# Tuning an antibody Fv against a Flavobacteriales Rieske protein

The target, a Rieske 2Fe-2S domain-containing protein from a Flavobacteriales bacterium (possibly just one domain of it): MKFVNKIEWVQVYLALEAAERRIPLNGSEEVRIGARSFCMTRTPDGIFALGPKCPHQGFRLAGGKCEDGMLVCPLHRFAFDVKTGKGHGMHLDTFPVEIREDGVYVGVEKTVWEW

The starting antibody Fv, heavy and light variable domains: VH: QVQLKESGPGLVAPSQSLSITCTVSGFSLTDYLIHWVRQPPGKGLEWLGIIIPLGFERYDSALMSRLSISKDNSKSQVFLKMNSLQSTDTAMYYCASDYYKGGIRIQYWGQGTLVTVSA VL: DVLMTQTPLSLPVSLGDQASISCRSSQILEDEDGDTDLEWYLQKPGQSPKLLIYKVSNRASGVPDRFSGSGSGTDFTLKISGVEAEDLGVYYCFQSFLLPYTFGGGTQLEIK

Backbone model:
């Protein structure tokens, strides 16, 4: 018996084209699925998923712009790398994104008990 | 001492544009969020939008195509512009300030300015 | 958008009574950390609104302790114990969790 890590894949858009219509290039939006929220970003390098709240004071990041691959918090201009979540000595959670034939998915790591 | 005061046109013709100036004192616009809220006569409060310290704006979904919020930090002024006015835009217009500290708290409100849209 | 529904629309009371005002949201307002950005405002006749309660249950500075807020998820309540004449006016709930932020329709507190 042991704890194991699994990735739960959550569909956040019905198609890549839907994501591209909703997320402006170098923009962001919040997506909420059940109790989970993600700050979805779009840059020339692709679509990335970040935690919803700035680690500085918890301001919700959606509506911030991306500058040179960095998501800028609307409140105090703290900036976080969309790929790594790092910036200004602080860290945002990041989540893997998969573009599938049937939609855009975000991976959430989940620890489960195997019998 | 935190204060906000709205200054608007009073009477405006339909299809014209509305411009309201909110002049603030006792705090810096680089530190505080400013909300715009309106209230049609005899009706409830309607949130219109917000401008955040770094100049990002967000608007009510139904009004966003007609609204623009901007500010001049050095003059301590926030501006609301609304295009294509209709009689249903007649309301008391408020600006209000919020120092975000872990959450929204719209603590300070101006006295409001009445805007009447009439032919 | 999040719809905020208040009941009742009008609440007649006698001075000294307890008043209870309900606010229901069309979506869960609780975030990942269990925080809920729901406020209550009072607008007295001829005045600008005033903040009473933030984050469901925290009284703003200078607000008497006869005002209390409670609730979670989608259901929220403002209670006033021992209503005084200065409490008369229109009460609004406000969600500041999901943009665009939205007010409830208001509840008129009035003397019977």
């Amino acid at each position: 018996m042991k704890f194991v890590n699994k990735i739960e894949w959550v569909q956040v858009y019905l198609a890549l084209e839907a994501a591209e219509r909703r997320i402006p290039l170098n923009g962001s939006e919040e997506v909420r699925i059940g109790a989970r929220s993600f700050c979805m970003t779009r840059t020339p390098d692709g679509i990335f998923a970040l935690g919803p709240k700035c680690p500085h004071q918890g301001f919700r990041l959606a509506g911030g712009k991306c500058e040179d691959g960095m998501l800028v918090c609307p409140l105090h201009r703290f900036a976080f790398d969309v790929k790594t979540g790092k910036g200004h000595g602080m860290h945002l959670d990041t989540f893997p994104v998969e573009i599938r034939e049937d939609g855009v998915y975000v991976g959430v790591e989940k620890t489960v008990w195997e019998w | 001492q935190v204060q906000l005061k709205e200054s608007g046109p009073g009477l405006v013709a339909p299809s014209q544009s509305l411009s309201i100036t909110c002049t603030v004192s006792g705090f810096s616009l680089t530190d505080y969020l400013i909300h715009w809220v309106r209230q049609p006569p005899g009706k409830g409060l309607e949130w219109l939008g917000i401008i955040i310290p770094l100049g990002f704006e967000r608007y009510d979904s139904a009004l966003m195509s007609r609204l623009s919020i901007s500010k001049d930090n050095s003059k301590s002024q926030v501006f609301l512009k609304m295009n294509s006015l209709q009689s249903t835009d007649t309301a008391m217009y408020y600006c209000a300030s919020d120092y975000y500290k872990g959450g929204i708290r719209i603590q300070y409100w101006g006295q409001g300015t009445l805007v009447t849209v009439s032919a | 958008d999040v719809l905020m529904t208040q009941t009742p629309l009008s609440l007649p009371v006698s001075l000294g009574d307890q008043a209870s005002i309900s606010c229901r949201s069309s979506q869960i307002l609780e975030d990942e950390d269990g925080d809920t950005d729901l406020e209550w405002y009072l607008q007295k006749p001829g005045q600008s609104p005033k903040l009473l309660i933030y984050k469901v249950s925290n009284r703003a500075s200078g607000v008497p302790d006869r005002f209390s807020g409670s609730g979670s998820g989608t259901d929220f309540t403002l209670k006033i114990s021992g209503v005084e004449a200065e409490d008369l006016g229109v009460y609004y709930c406000f969600q500041s969790f999901l943009l665009p932020y939205t007010f409830g329709g208001g509840t008129q507190l009035e003397i019977k």

The site combined a loop surface around target F59, P74 and L75, facing the heavy chain, with a basic patch of target R32, K53 and R60, facing the light chain. Numbering is sequential along each chain and follows no antibody scheme.

All structures were predicted, and every binding outcome was computed from them rather than measured. Each trial was compared with the parent, the best design up to that point.

## Trial 1: light F97M

Light F97, in CDR-L3, rested against target R32 and R60. With methionine there, predicted affinity fell, and the complex could not be modelled with confidence. A flat ring probably suited the arginines better than a flexible side chain did. The parent stayed.

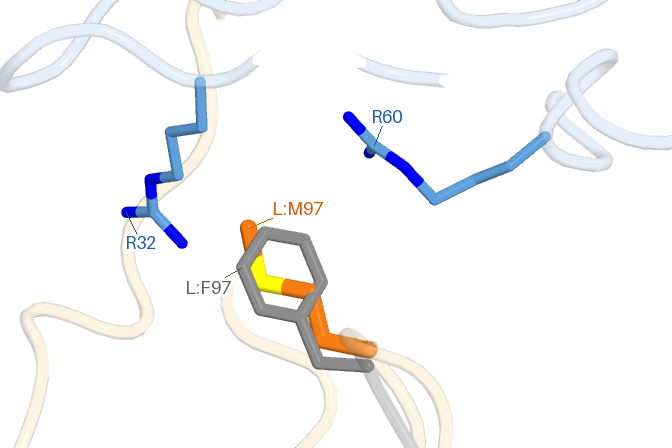
Light F97M beside target R32 and R60, with the old side chain gray, the new one orange and target residues blue. The close-ups each come from a single predicted structure, whose polar contacts are dashed; some don't hold up in repeat predictions, and the text doesn't count them.

## Trial 2: light D31E

Light D31, in CDR-L1, formed a salt bridge with target K53. Lengthening it to glutamate left predicted affinity about the same, and it was not kept.

The acid now paired with target R32 and R60 and hydrogen-bonded to target S37, while light E32 reached target R36. Losing the K53 bridge and approaching the like charge of target E30 may have cancelled those gains.

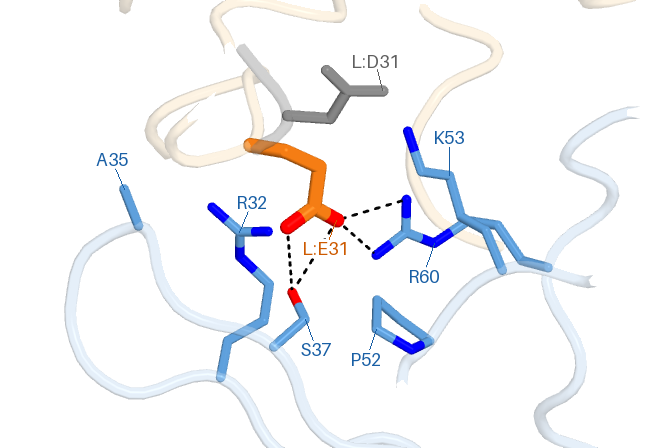
Light D31E among target R32, S37, K53 and R60.

## Trial 3: heavy R58Q / light E30D

Heavy R58, in CDR-H2, lay against target G63 and hydrogen-bonded to its backbone. Light E30, in CDR-L1, made a backbone hydrogen bond with target R32. The double variant was a poorer predicted binder and was dropped.

Both side chains became shorter, but no reliable pose emerged, and neither substitution could be blamed alone.

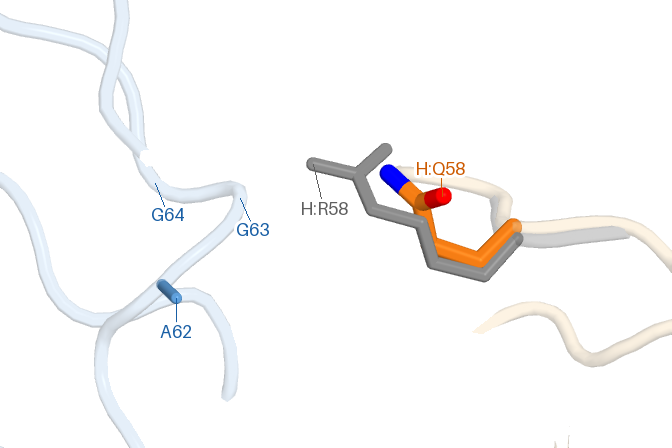
Heavy R58Q, overlaid on the parent's pose, near target A62, G63 and G64.

## Trial 4: heavy F56Y

Heavy F56, in CDR-H2, touched target K65 and P74. Adding a hydroxyl was expected neither to help nor to hurt, so phenylalanine remained. Tyrosine kept those contacts and also met target G64, suggesting that the hydroxyl had room but little to contribute.

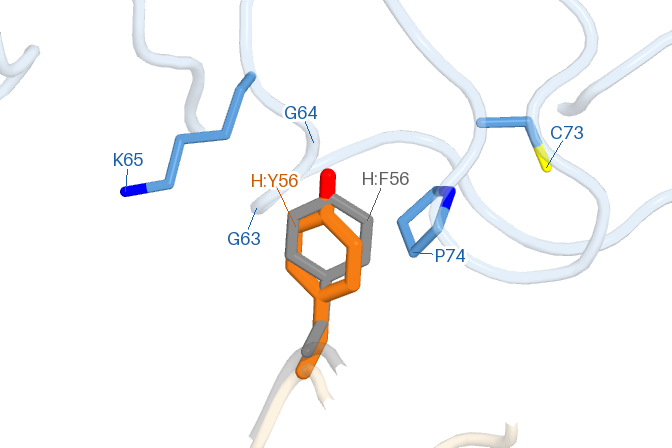
Heavy F56Y with target G64, K65 and P74.

## Trial 5: light F97W

Here tryptophan replaced the light-chain ring that sat against target R32 and R60. The substitution was expected to hurt and was discarded.

The placement of the Fv became uncertain. Since methionine had also fared worse, the position seemed to need a particular shape, and the larger indole may have been too bulky.

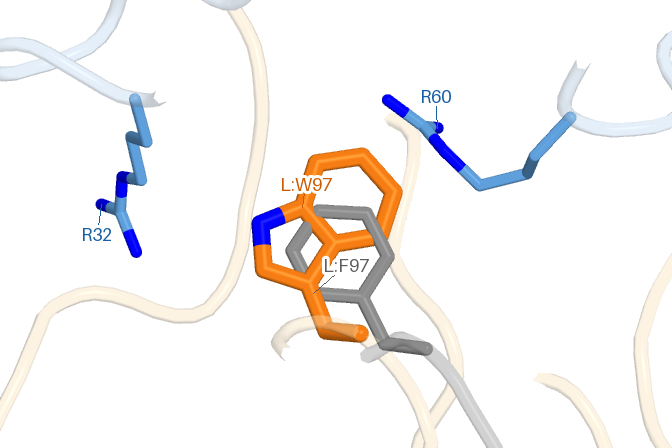
Light F97W next to target R32 and R60.

## Trial 6: heavy L54Y

Heavy L54, in CDR-H2, lay along target P74, L75, H76 and R77. The tyrosine variant was a better predicted binder and became the parent.

Y54 covered the same stretch and added a backbone-to-backbone hydrogen bond with target P74, although heavy R58 lost its bond to target G63. A broad ring plausibly fitted the histidine and arginine better than leucine had. The new bond involved only main-chain atoms, so it probably reflected a shift of the loop.

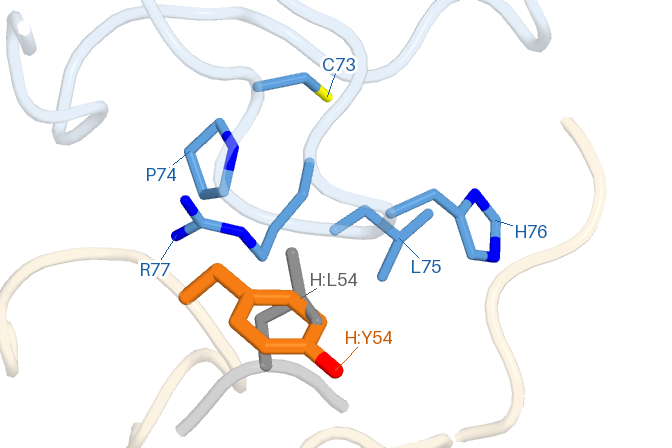
Heavy L54Y along target P74, L75, H76 and R77.

## Trial 7: heavy R58F / light I28D

Heavy R58 by now only grazed target S28, A62 and G63. Light I28, in CDR-L1, made a backbone hydrogen bond with target R32. Predicted affinity rose, and both substitutions were carried forward.

Heavy F58 settled against target G63 and P74, while light D28 only brushed target R32. Light E32 gained a salt bridge with target R60 and contact with P52. Some contacts disappeared, including the bridge from light D35 to target K53. Covering a glycine with a ring and adding acid near a basic patch were both plausible benefits, but their effects could not be separated.

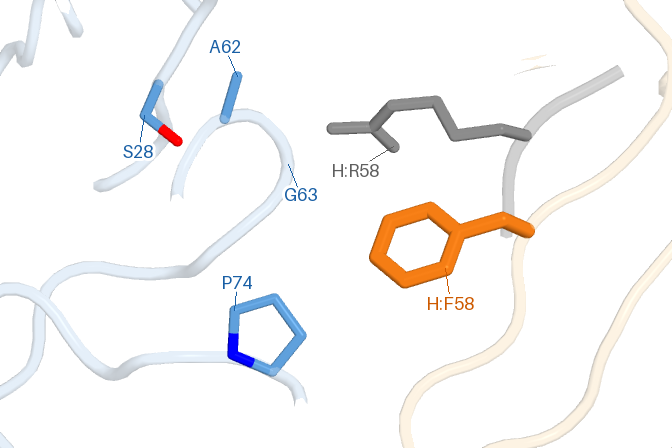
Heavy R58F near target S28, A62, G63 and P74.

## Trial 8: heavy F56L

In this parent, heavy F56 spread across target G64, K65, V72, P74 and R77. Leucine made the Fv a poorer predicted binder and was not adopted.

Only the P74 contact survived. Given that tyrosine had been tolerated, this position probably needed the breadth of an aromatic ring as well as hydrophobicity.

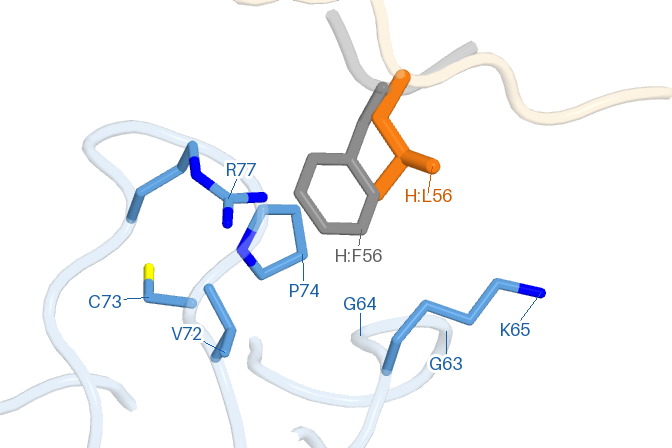
Heavy F56L with target G64, K65, V72, P74 and R77.

## Trial 9: light D31S / light L98Q

Light D31 held its salt bridge with target K53, and light L98, in CDR-L3, was in marginal contact with target E30 and R60. Together the substitutions were expected to hurt badly, and the parent stood.

No trustworthy pose was obtained. Removing the charge at light 31 was a plausible cause, since the charge-preserving glutamate had been tolerated, but L98Q could also have contributed.

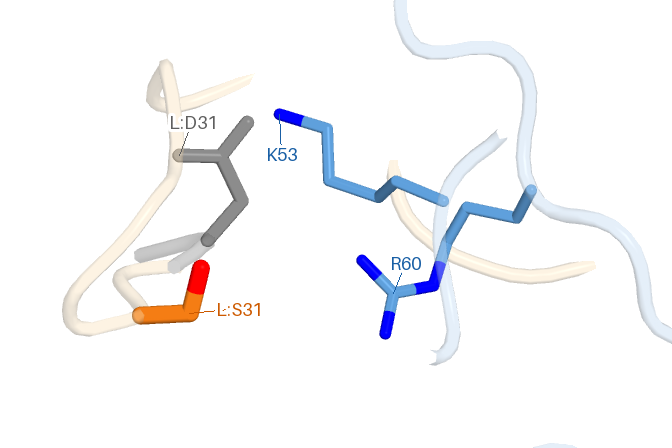
Light D31S, overlaid on the parent's pose, beside target K53 and R60.

## Trial 10: heavy I34V

Heavy I34, in CDR-H1, had no consistent contact with the target. Predicted affinity was essentially unchanged with valine, and isoleucine was retained. Valine made no steady contact either, and the missing methyl group apparently mattered little.

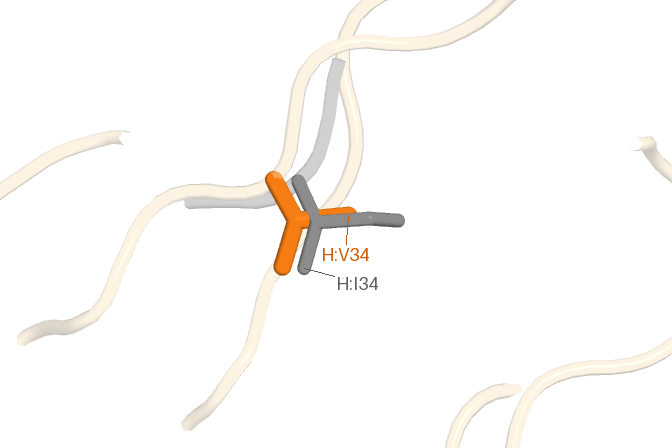
Heavy I34V, with no target residue close enough to draw.

## Trial 11: heavy I52A

Heavy I52, in CDR-H2, pressed against target F59 and L75. Trimming it to alanine was expected to help, and this variant became the parent.

Alanine only skimmed target P74 and L75. Heavy F56 lost target G64, heavy F58 lost target P74, and light L98 gained contact with target E30. These contacts did not explain the gain, though a smaller residue may have relieved crowding.

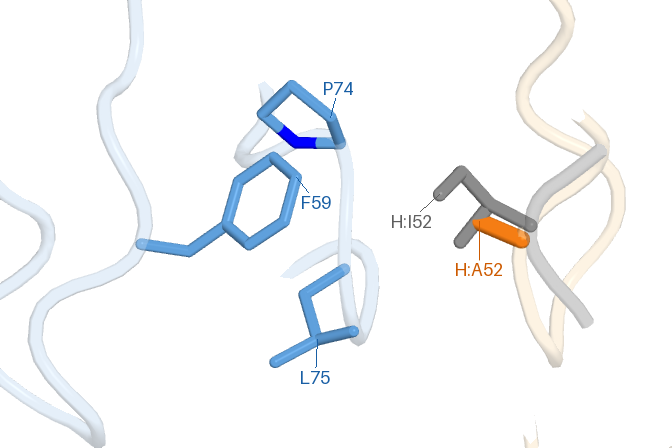
Heavy I52A facing target F59, P74 and L75.

## Trial 12: heavy Y100V

Heavy Y100, in CDR-H3, lay against target F59 and L75. Predicted affinity fell sharply with valine, so tyrosine stayed.

Valine still touched both residues, but heavy L33 lost contact with target L75. A small branched side chain presumably buried much less of this hydrophobic patch, even with the same partners.

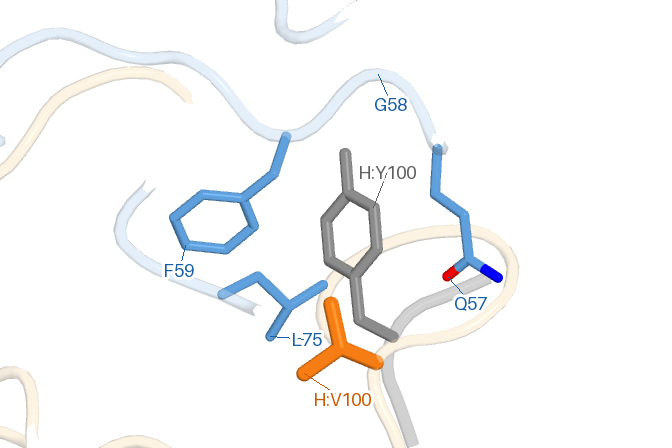
Heavy Y100V with target Q57, G58, F59 and L75.

## Trial 13: heavy Y54H / light F97Q

Heavy Y54 leaned on target H76 and R77, and light F97 on target R32 and R60. This combination was a poorer predicted binder and was set aside.

Heavy H54 kept both partners, light Q97 kept only R60, and heavy Y100 picked up target Q57. Losing the ring at light 97 would fit the earlier methionine result, but the smaller, more polar histidine may have shared the cost.

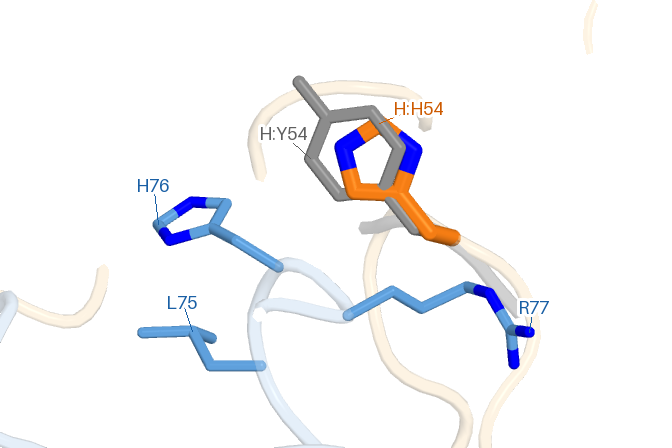
Heavy Y54H beside target L75, H76 and R77.

## Trial 14: heavy Y100N

Asparagine replaced the heavy-chain tyrosine covering target F59 and L75. The result was a far poorer predicted binder, and the parent was unchanged.

N100 made only glancing contact with target Q57, F59 and L75. Neither a small polar residue nor a small hydrophobic one had replaced tyrosine successfully, which pointed to a need for a large ring.

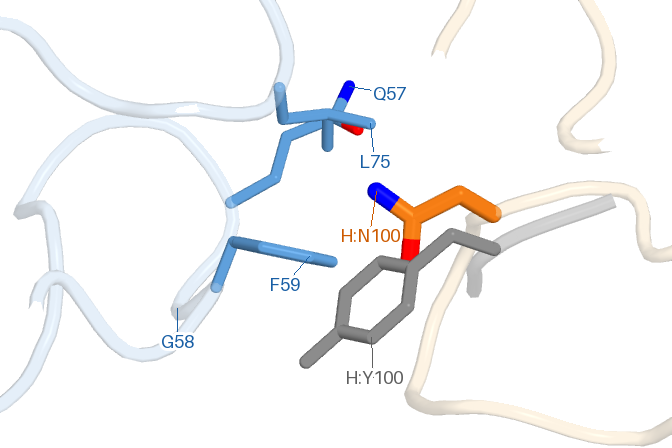
Heavy Y100N near target Q57, G58, F59 and L75.

## Trial 15: heavy I106L

Heavy I106, in CDR-H3, made no lasting contact with the target. With leucine, predicted affinity rose, and the substitution was kept.

Leucine also stayed off the target, but heavy L33 regained contact with target F59. The effect was probably indirect, perhaps through altered packing beneath the binding loops.

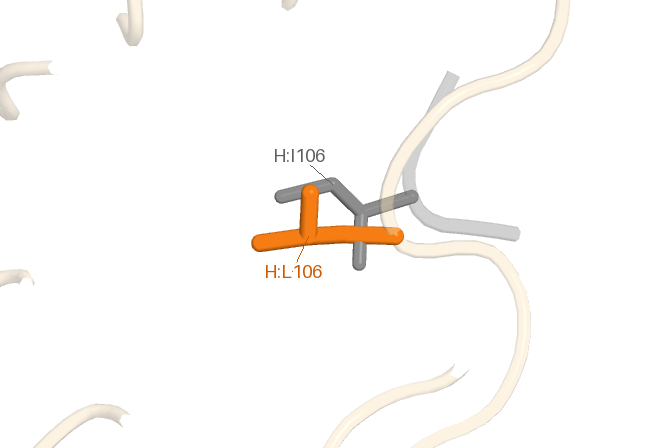
Heavy I106L, with no target residue near enough to show.

## Trial 16: light F97Y / light L99M

In CDR-L3, light F97 now rested on target R60, while light L99 scarcely reached target A62. The pair gave a better predicted binder, which took over as parent.

Light Y97 kept the R60 contact and hydrogen-bonded to target E30, R32 and R60. Light M99 remained marginal at target A62. Unlike methionine, tryptophan or glutamine at light 97, tyrosine preserved the original ring while adding a polar tip. That offered a reasonable explanation, although F97Y was never tested alone.

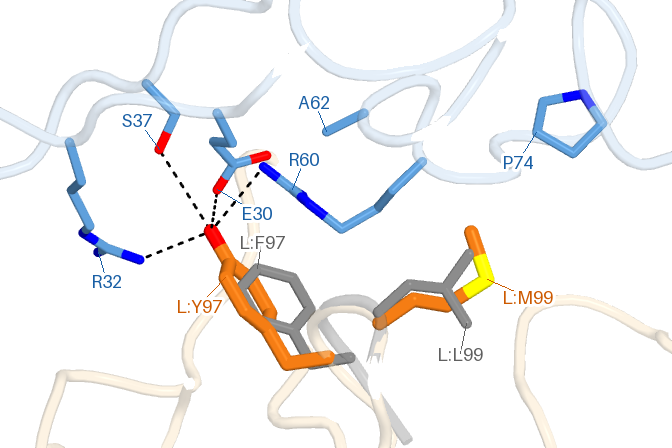
Light F97Y/L99M with target E30, R32, R60 and A62.

## Trial 17: light E32S

Light E32, in CDR-L1, touched target P52 and formed a salt bridge with target R60. Serine caused a steep fall in predicted affinity and was rejected.

The model no longer settled on a dependable pose. Serine lacked both the charge and the reach of glutamate, so the R60 bridge had probably been an important anchor.

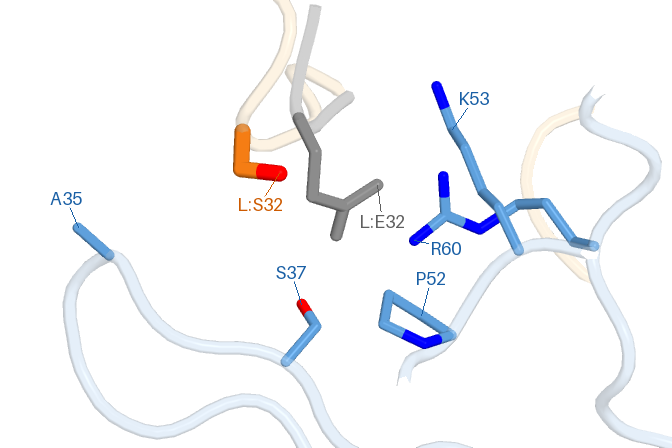
Light E32S near target S37, P52, K53 and R60.

## What the target wants from a binder

The best design came from trial 16 and carried heavy I52A/L54Y/R58F/I106L and light I28D/F97Y/L99M. It was a far better predicted binder than the start, with a confidently modelled interface.

Its sequence: VH: QVQLKESGPGLVAPSQSLSITCTVSGFSLTDYLIHWVRQPPGKGLEWLGIIAPYGFEFYDSALMSRLSISKDNSKSQVFLKMNSLQSTDTAMYYCASDYYKGGIRLQYWGQGTLVTVSA VL: DVLMTQTPLSLPVSLGDQASISCRSSQDLEDEDGDTDLEWYLQKPGQSPKLLIYKVSNRASGVPDRFSGSGSGTDFTLKISGVEAEDLGVYYCFQSYLMPYTFGGGTQLEIK

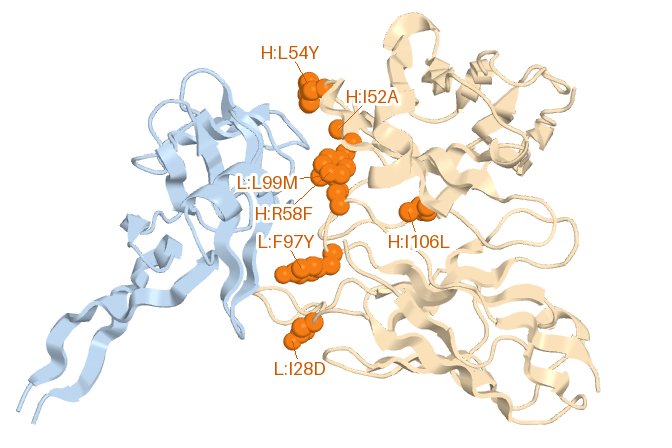
The final complex, with the target pale blue, the binder pale orange and side chains that differ from the start as orange spheres.

On the heavy chain, the predictions favored aromatic rings over the target's loops. Heavy Y100 covered target Q57, F59 and L75 and hydrogen-bonded to the G58 backbone, with heavy L33 and P53 also meeting L75. Heavy Y54 lay on target H76 and R77, and heavy F56 on target G63 and P74. Heavy F58, introduced as part of a pair, also covered G63. Alanine at heavy 52 and leucine at heavy 106 were preferred to isoleucine, apparently for indirect reasons.

On the light chain, the predictions favored acids facing the basic patch. Light E32 paired with target R60, light D31 and D33 with target K53, and light D28 with target R32 in the final model. Light 97 suited a six-membered aromatic ring, with tyrosine hydrogen-bonding to target E30, R32 and R60.

The predictions argued most strongly against shrinking heavy Y100 or removing the acid at light 32, and less directly against removing the one at light 31. They also disfavored leucine at heavy 56 and a flexible or oversized side chain at light 97.